Fitting a nanobody to a LuxR-family regulator

The site posed a problem of mixed chemistry: a mostly helical surface where an exposed phenylalanine sat among acidic, basic and polar side chains. A binder had to cover the ring while accommodating closely spaced charges of both signs. The target was a LuxR C-terminal-related transcriptional regulator from Pseudomonadota, possibly a single domain of it, and the binder was a nanobody (VHH). Every structure and outcome here was computed by a prediction model, and none was measured in a laboratory.

Target sequence: LKGRQLGADDYVTKPIDFDVLGTIIAARLAHVARTDVWVRDVQLNDREVETLTWVARGKTSVEIAQILALSKRTVDFHIDNAREKLGVSTRTEAAIKAVTGRLIDP

Starting nanobody: QVQLQESGGGLVQPGGSLRLSCAASGSISSIIGMGWYRQVPGKERELVATITSGGRTRFADSARGRFTISRGNAKNTVYLQMNNLKPEDTAVYYCWSLYYDGGDKETWGQGTQVTVSS

Predicted structure:
């Protein structure tokens, strides 16, 4: 059954759309259950885990840099490295894959 | 603890090529990544390309398709091959490195001038 309406009713909330992320995660979990093995071999270092956790919480690289007292370029470098290890092309995909693979716990 | 030395800049005609080199010294085993940024007077340094210790590369849109970045065998030298150069590529090019020393640290080279002009 499709036809669910999003954003029509007022539910005053932050720009982070947790329902959208939750929907993506749920669809991804149904797919990823058979690929659990390859995710198990991915090793994220502490800096990659830390930065991706904040990505999953909806923070921008500028905000993460402020939180961690790093430059934006250092934050972006860690996110890019994590994306490479996870084999994905966007930071959103990286965060989703890390959550579904239990590499981070946002 | 990591020092960077650039070379290879110079004057070149539009459409030409240059290869920049950056040699790292010091605690090179602590290097997490290296790359190139460039700066035009009055503007902030902007990304050109980076390479991770695992060899993954990233490029700014302005560089993609024209520039390549690679590492030497010992991980202490990176190269930026710049092809089909345009006047807009005129800038000081800085080597950049991220390394670990009790935390994430950045270091920069002294810069090398690239001038693309007739």
């Amino acid at each position: 059954l499709k036809g669910r309406q999003l954003g029509a009713d007022d539910y005053v909330t932050k720009p982070i759309d947790f329902d959208v992320l939750g929907t993506i995660i749920a669809a991804r979990l149904a797919h990823v259950a058979r690929t659990d093995v390859w995710v198990r071999d991915v090793q994220l270092n502490d800096r990659e885990v830390e930065t991706l956790t904040w990505v999953a919480r909806g923070k921008t690289s500028v905000e993460i840099a402020q939180i961690l007292a790093l430059s934006k370029r250092t934050v972006d470098f860690h996110i890019d490295n994590a994306r490479e290890k996870l084999g994905v092309s966007t930071r959103t995909e990286a965060a989703i894959k890390a959550v579904t693979g239990r590499l981070i716990d946002p | 603890q990591v020092q960077l030395q650039e070379s290879g800049g110079g004057l070149v005609q539009p459409g030409g090529s240059l290869r920049l080199s950056c040699a790292a010294s010091g605690s090179i085993s602590s290097i997490i990544g290296m790359g190139w940024y460039r700066q035009v007077p009055g503007k902030e340094r902007e990304l050109v390309a980076t390479i991770t210790s695992g060899g993954r590369t990233r490029f700014a849109d302005s560089a993609r398709g024209r520039f390549t970045i690679s590492r030497g065998n010992a991980k202490n030298t990176v190269y930026l091959q710049m092809n089909n150069l345009k006047p807009e590529d005129t800038a000081v090019y800085y080597c950049w490195s991220l390394y670990y020393d009790g935390g994430d640290k950045e270091t920069w080279g002294q810069g090398t001038q690239v001038t693309v002009s007739s």

Residues are numbered sequentially along each chain, without an antibody numbering scheme. In the starting model, binder I32, T52, W96 and L98 gathered around target F77, while binder Y37, W96, E106 and W108 met target R73. Binder D104 reached target R47, and the CDR2 arginines R56 and R58 faced the target's D80, R83 and E84. Each swap was made on the baseline, the best design up to that point, and compared with it.

Design 1. When I32V was introduced, predicted binding held about steady. The CDR1 isoleucine had rested against target F77, and valine, one carbon smaller, only grazed the ring. That contact therefore seemed to contribute little. With nothing gained, the starting design remained the baseline.

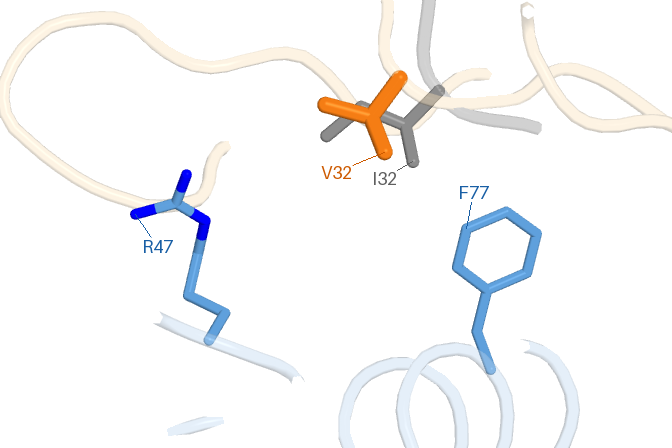
I32V near target R47 and F77, with the old side chain in gray, the new one in orange and target residues in blue. The close-ups each come from a single predicted structure, whose polar contacts are dashed; the text goes by what most predictions agree on, which may be fewer bonds.

Design 2. With E106L, the complex was predicted to form far less readily. This CDR3 glutamate had hydrogen-bonded to target S71 and lain along target R73, forming a salt bridge with it. Leucine offers similar bulk but can make neither polar interaction, which probably explains why the model could not place the variant reliably. E106 stayed.

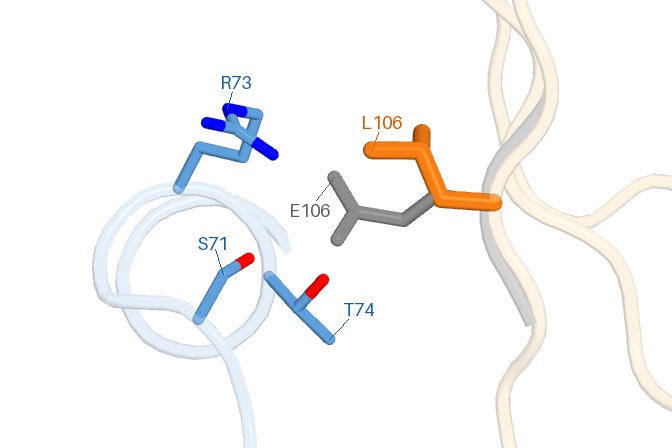
E106L laid onto the earlier design's pose, with target S71, R73 and T74.

Design 3. For the R58N variant, modelled binding was stronger than the baseline's. The CDR2 arginine had formed a salt bridge with target D80, but it also brought a positive charge close to target R83. Asparagine stayed against D80 and hydrogen-bonded to both residues. A neutral amide, able to donate and accept, apparently suited this pair of opposite charges better. This design became the baseline.

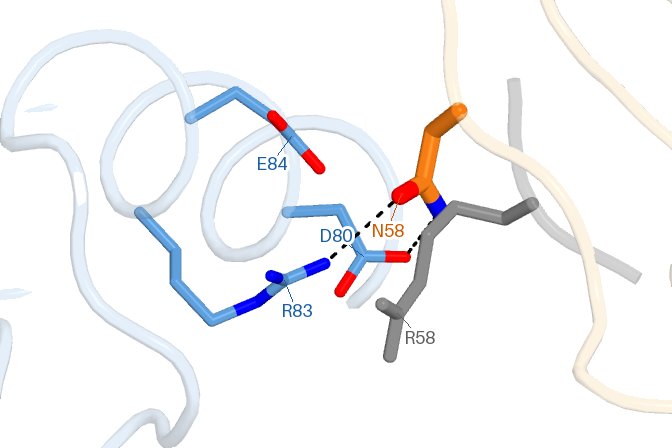
R58N with target D80, R83 and E84.

Design 4. Introducing R56T gave much tighter predicted binding. In the baseline, this CDR2 arginine lay against target E84 and K85, whereas the short threonine settled against target N81. Elsewhere, binder N58 gained contact with target E84, and the framework residue R64 formed a salt bridge with that glutamate. Removing the long side chain may have let this edge of the binder seat more closely. The new baseline carried both R58N and R56T.

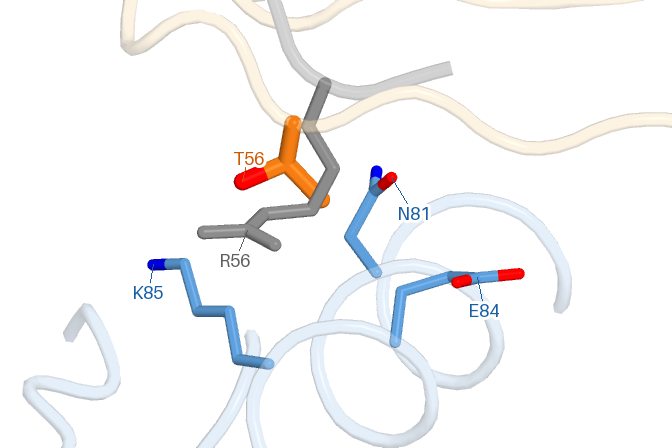
R56T with target N81, E84 and K85.

Design 5. After G33D, the complex was expected to form much less readily. The CDR1 glycine had only brushed target F77, and the aspartate variant yielded no dependable binding geometry. A carboxylate beside an aromatic face could be costly to strip of water, although simple crowding was also plausible. The glycine was kept.

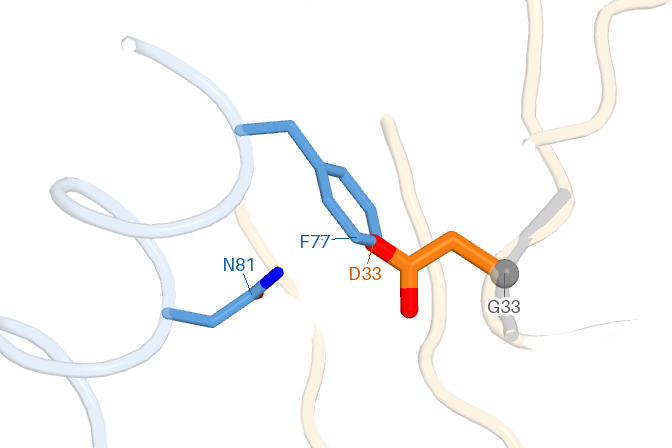
G33D laid onto the earlier design's pose, with target F77 and N81.

Design 6. The G33V variant had far weaker computed binding than the baseline. Valine might have turned glycine's glancing contact with target F77 into a hydrophobic one, but the model again found no convincing placement. Charge alone could thus not explain the aspartate result. More likely there was little room here, or the loop needed a backbone conformation that glycine adopts easily. The swap was dropped.

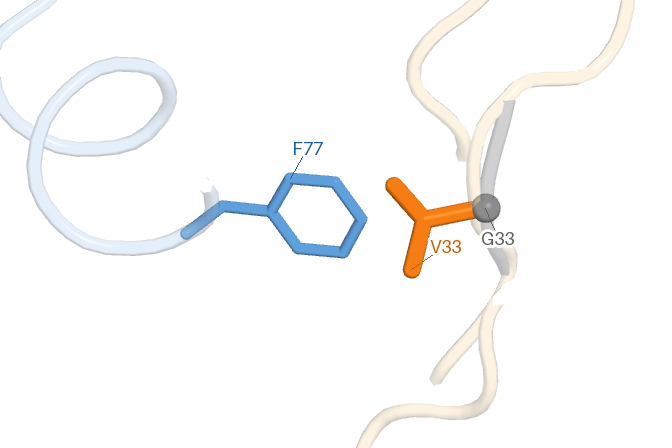
G33V laid onto the earlier design's pose, with target F77.

Design 7. Making the L98V swap loosened predicted binding. The CDR3 leucine had spanned target T74 and F77, while valine kept the ring and lost the threonine. Since both side chains are hydrophobic, the difference was probably one of reach. L98 was retained.

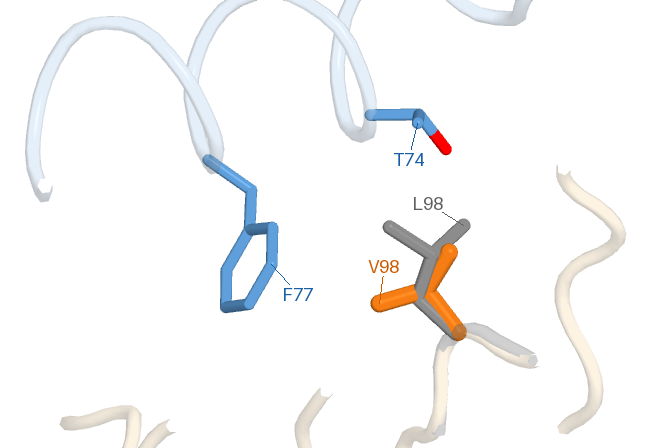
L98V with target T74 and F77, the old binder laid onto the new pose.

Design 8. With N58D, the modelled complex formed far less readily. The binder's asparagine had hydrogen-bonded to target D80 and R83 and touched target E84, but the aspartate variant could not be positioned with any certainty. Aspartate has nearly the same shape, so the likely trouble was a negative charge beside D80 and E84, along with the loss of the amide's hydrogen-bond donor. The baseline stood.

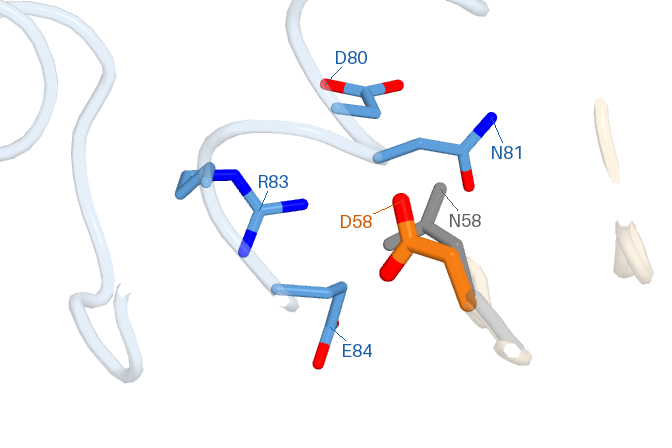
N58D laid onto the earlier design's pose, with target D80, N81, R83 and E84.

Design 9. For L98G, predicted binding was much weaker than the baseline's. Glycine removed the whole side chain that had covered target T74 and F77, and no reliable pose emerged. Leucine, valine and glycine thus fared progressively worse, suggesting that this space needed filling, though glycine may also have made CDR3 more flexible. Leucine stayed.

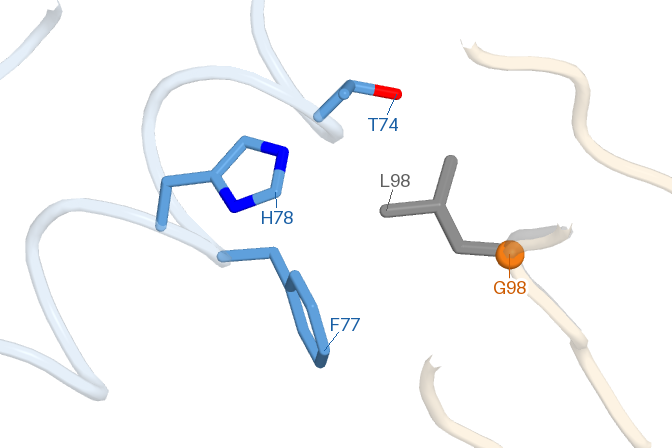
L98G laid onto the earlier design's pose, with target T74, F77 and H78.

Design 10. Introducing T52L made computed binding much looser. The CDR2 threonine had sat against target F77 and N81, whereas leucine met F77, D80 and E84. Binder S53 and G54 gained hydrogen bonds to target N81 and E84, respectively. However, binder T56 left N81, and binder N58 lost its snug fit against target D80 and its hydrogen bond to target R83. The larger side chain seemed to shift the loop into a poorer arrangement despite the new bonds, and it was not adopted.

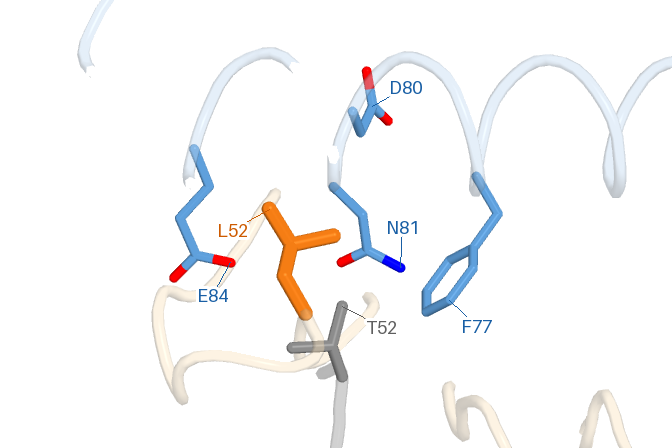
T52L with target F77, D80, N81 and E84, the old binder laid onto the new pose.

Design 11. Once the binder carried E106T, the complex was predicted to form much less readily. Glutamate had linked target S71 and R73, and with threonine the model could not settle on a trustworthy pose. Threonine can hydrogen-bond, but it is short and uncharged. Taken with the leucine result, this suggested that the position needed a carboxylate. The baseline was unchanged.

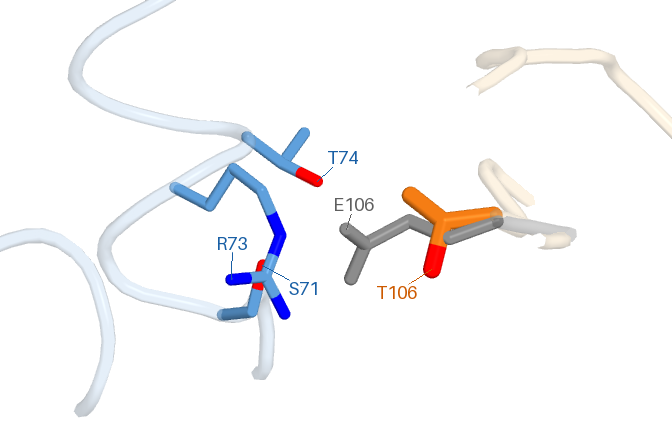
E106T laid onto the earlier design's pose, with target S71, R73 and T74.

Design 12. The G33E variant showed far weaker predicted binding than the baseline. A longer, more flexible side chain in place of the glycine beside target F77 also left the binding geometry unresolved. Aspartate, valine and glutamate had now fared alike, consistent with a restriction on space or backbone shape, although the contacts could not tell these apart. G33 remained.

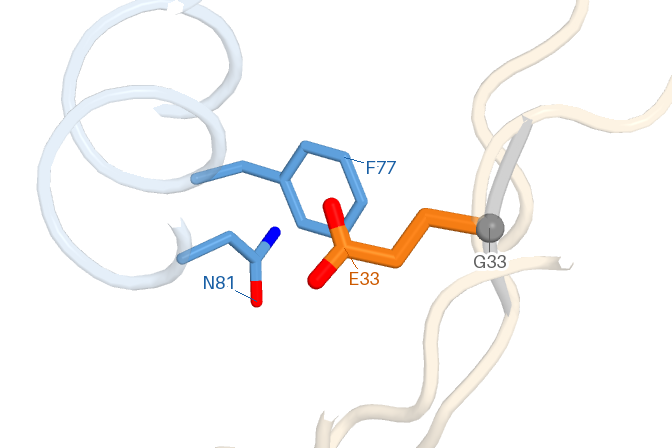
G33E laid onto the earlier design's pose, with target F77 and N81.

Design 13. Restoring the original arginine with N58R gave much looser predicted binding. The salt bridge to target D80 returned, as did the like charge near target R83, and asparagine's hydrogen bonds to both were gone. Target E84 also lost its contact with this position and its salt bridge to binder R64. Because T56 was still present, this showed that the baseline's advantage did not rest on R56T alone. N58 was kept.

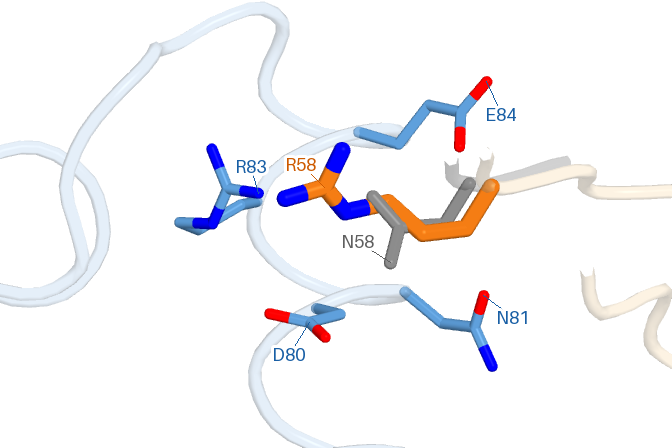
N58R with target D80, N81, R83 and E84.

Design 14. With D104N, the complex was expected to form far less readily. The CDR3 aspartate had nestled against target R47, L70 and T74, forming a salt bridge with R47 and a hydrogen bond with target H78. Asparagine preserved the T74 and H78 interactions but lost R47 and L70, and a new hydrogen bond from binder E106 to target T74 did not compensate. So small a change in shape pointed to the charge as the important feature. D104 stayed.

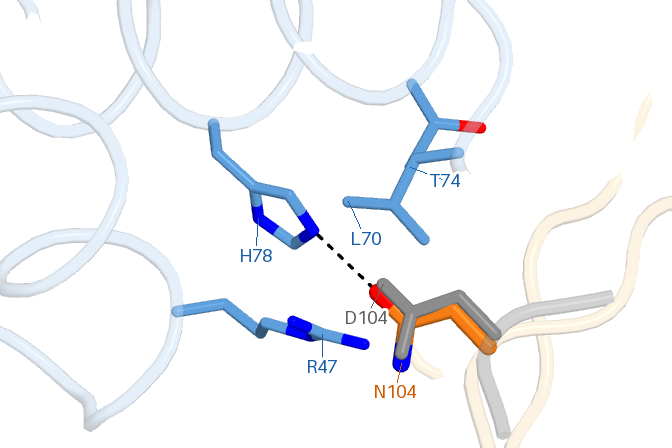
D104N with target R47, L70, T74 and H78.

Design 15. For the T50Y variant, modelled binding was much weaker than the baseline's. Both threonine and tyrosine at this CDR2 position touched target F77. With tyrosine, though, binder T52 and T56 came away from target N81, and binder N58 lost its hydrogen bond to target R83. The bulky ring probably propped CDR2 away from the helix. The swap was discarded.

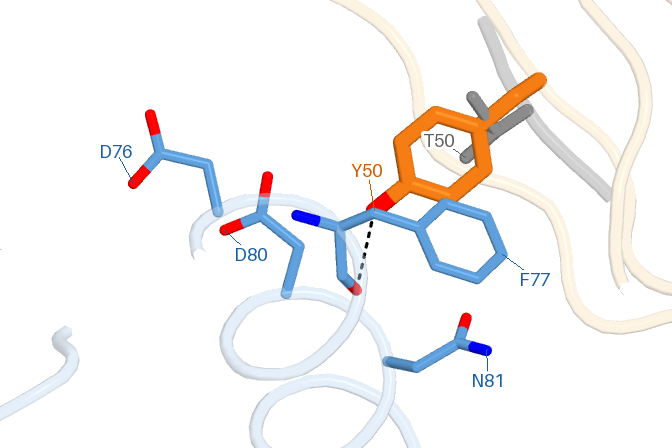
T50Y with target D76, F77, D80 and N81.

Design 16. Introducing D104Y loosened predicted binding greatly. Tyrosine removed the charge that had paired with target R47 and put a large ring where aspartate had fitted among target L70, T74 and H78. The model offered no credible placement. Since asparagine had also fared badly, the lost charge was the simplest explanation, perhaps compounded by crowding. Aspartate was retained.

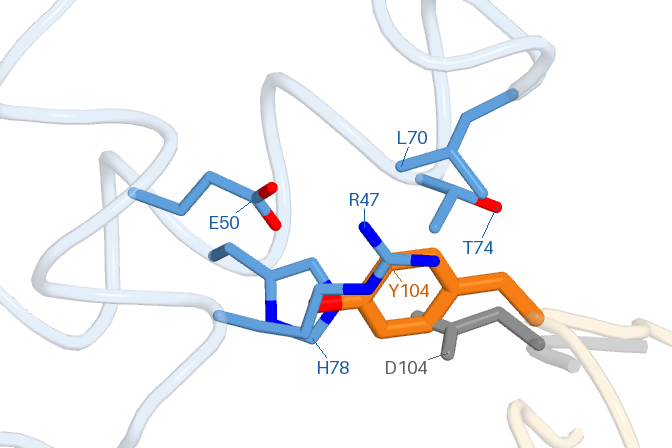
D104Y laid onto the earlier design's pose, with target R47, E50, L70, T74 and H78.

Design 17. After T52Y, the computed complex formed much less readily. Tyrosine kept threonine's contacts with target F77 and N81, extended to target K85 and hydrogen-bonded to target N45. Meanwhile, binder N58 and R64 both lost hold of target E84. As with leucine, a larger residue here appeared to win local contacts at the expense of those around N58. T52 stayed.

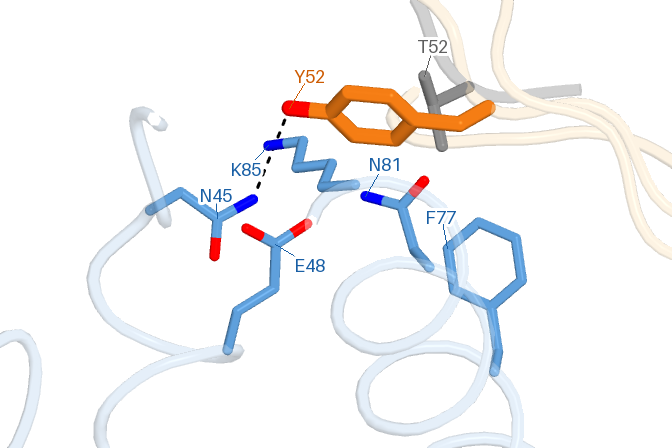
T52Y with target N45, E48, F77, N81 and K85.

Design 18. The E106D variant had weaker predicted binding than the baseline. Aspartate kept the salt bridge to target R73 but lost the hydrogen bond to target S71. The penalty was smaller than for leucine or threonine, suggesting that charge mattered most and that glutamate's extra methylene let it reach both partners. Glutamate was kept.

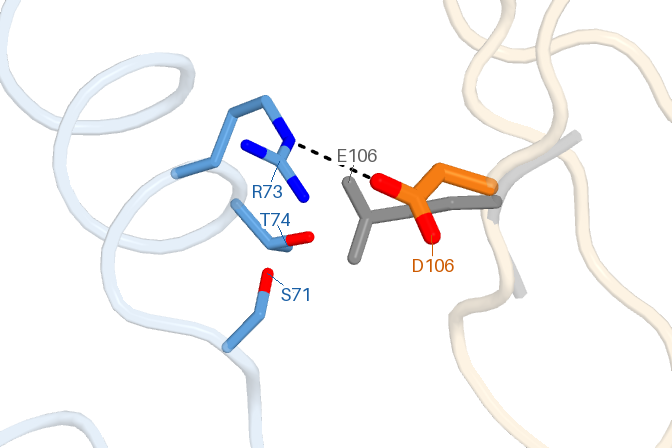
E106D with target S71, R73 and T74.

The best design overall was design 4, carrying R58N and R56T. Its predicted binding was far stronger than that of the starting nanobody, and its interface was modelled with confidence.

Final nanobody: QVQLQESGGGLVQPGGSLRLSCAASGSISSIIGMGWYRQVPGKERELVATITSGGTTNFADSARGRFTISRGNAKNTVYLQMNNLKPEDTAVYYCWSLYYDGGDKETWGQGTQVTVSS

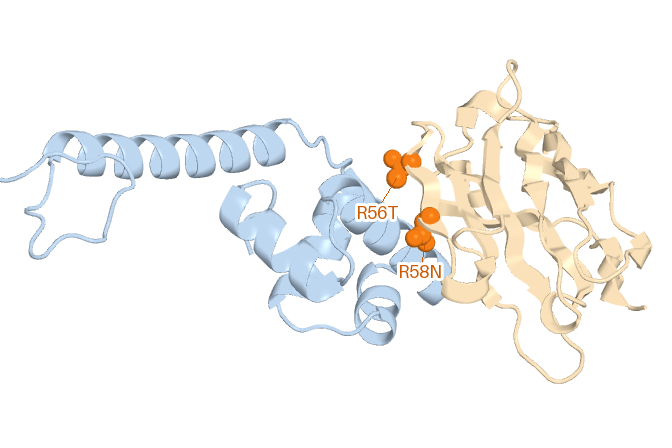
The whole final complex, with the target in pale blue, the binder in pale orange and the side chains that differ from the start as orange spheres.

For this target, the predictions favored a close-fitting cover over F77, flanked by well-matched polar groups. At the ring, they preferred leucine at binder 98, long enough to reach target T74 as well, with small threonines at binder 50 and 52 and glycine at 33. Binder 32 tolerated either isoleucine or valine. Binder W96 lay against target F77 and R73, and framework Y37 and W108 against R73, but these were never varied, so their importance remains untested.

On one flank, the predictions favored carboxylates facing the target's arginines: aspartate at binder 104 for R47 and H78, and glutamate at binder 106 for R73 and S71. On the other, they favored compact, neutral polar residues: asparagine at binder 58 between target D80 and R83, and threonine at binder 56 against target N81, with binder R64 pairing with target E84. They argued against either charge at binder 58, arginine at 56, neutralizing 104 or 106, shortening 98 or 106, and enlarging 33, 50 or 52, even where the larger residue made new contacts.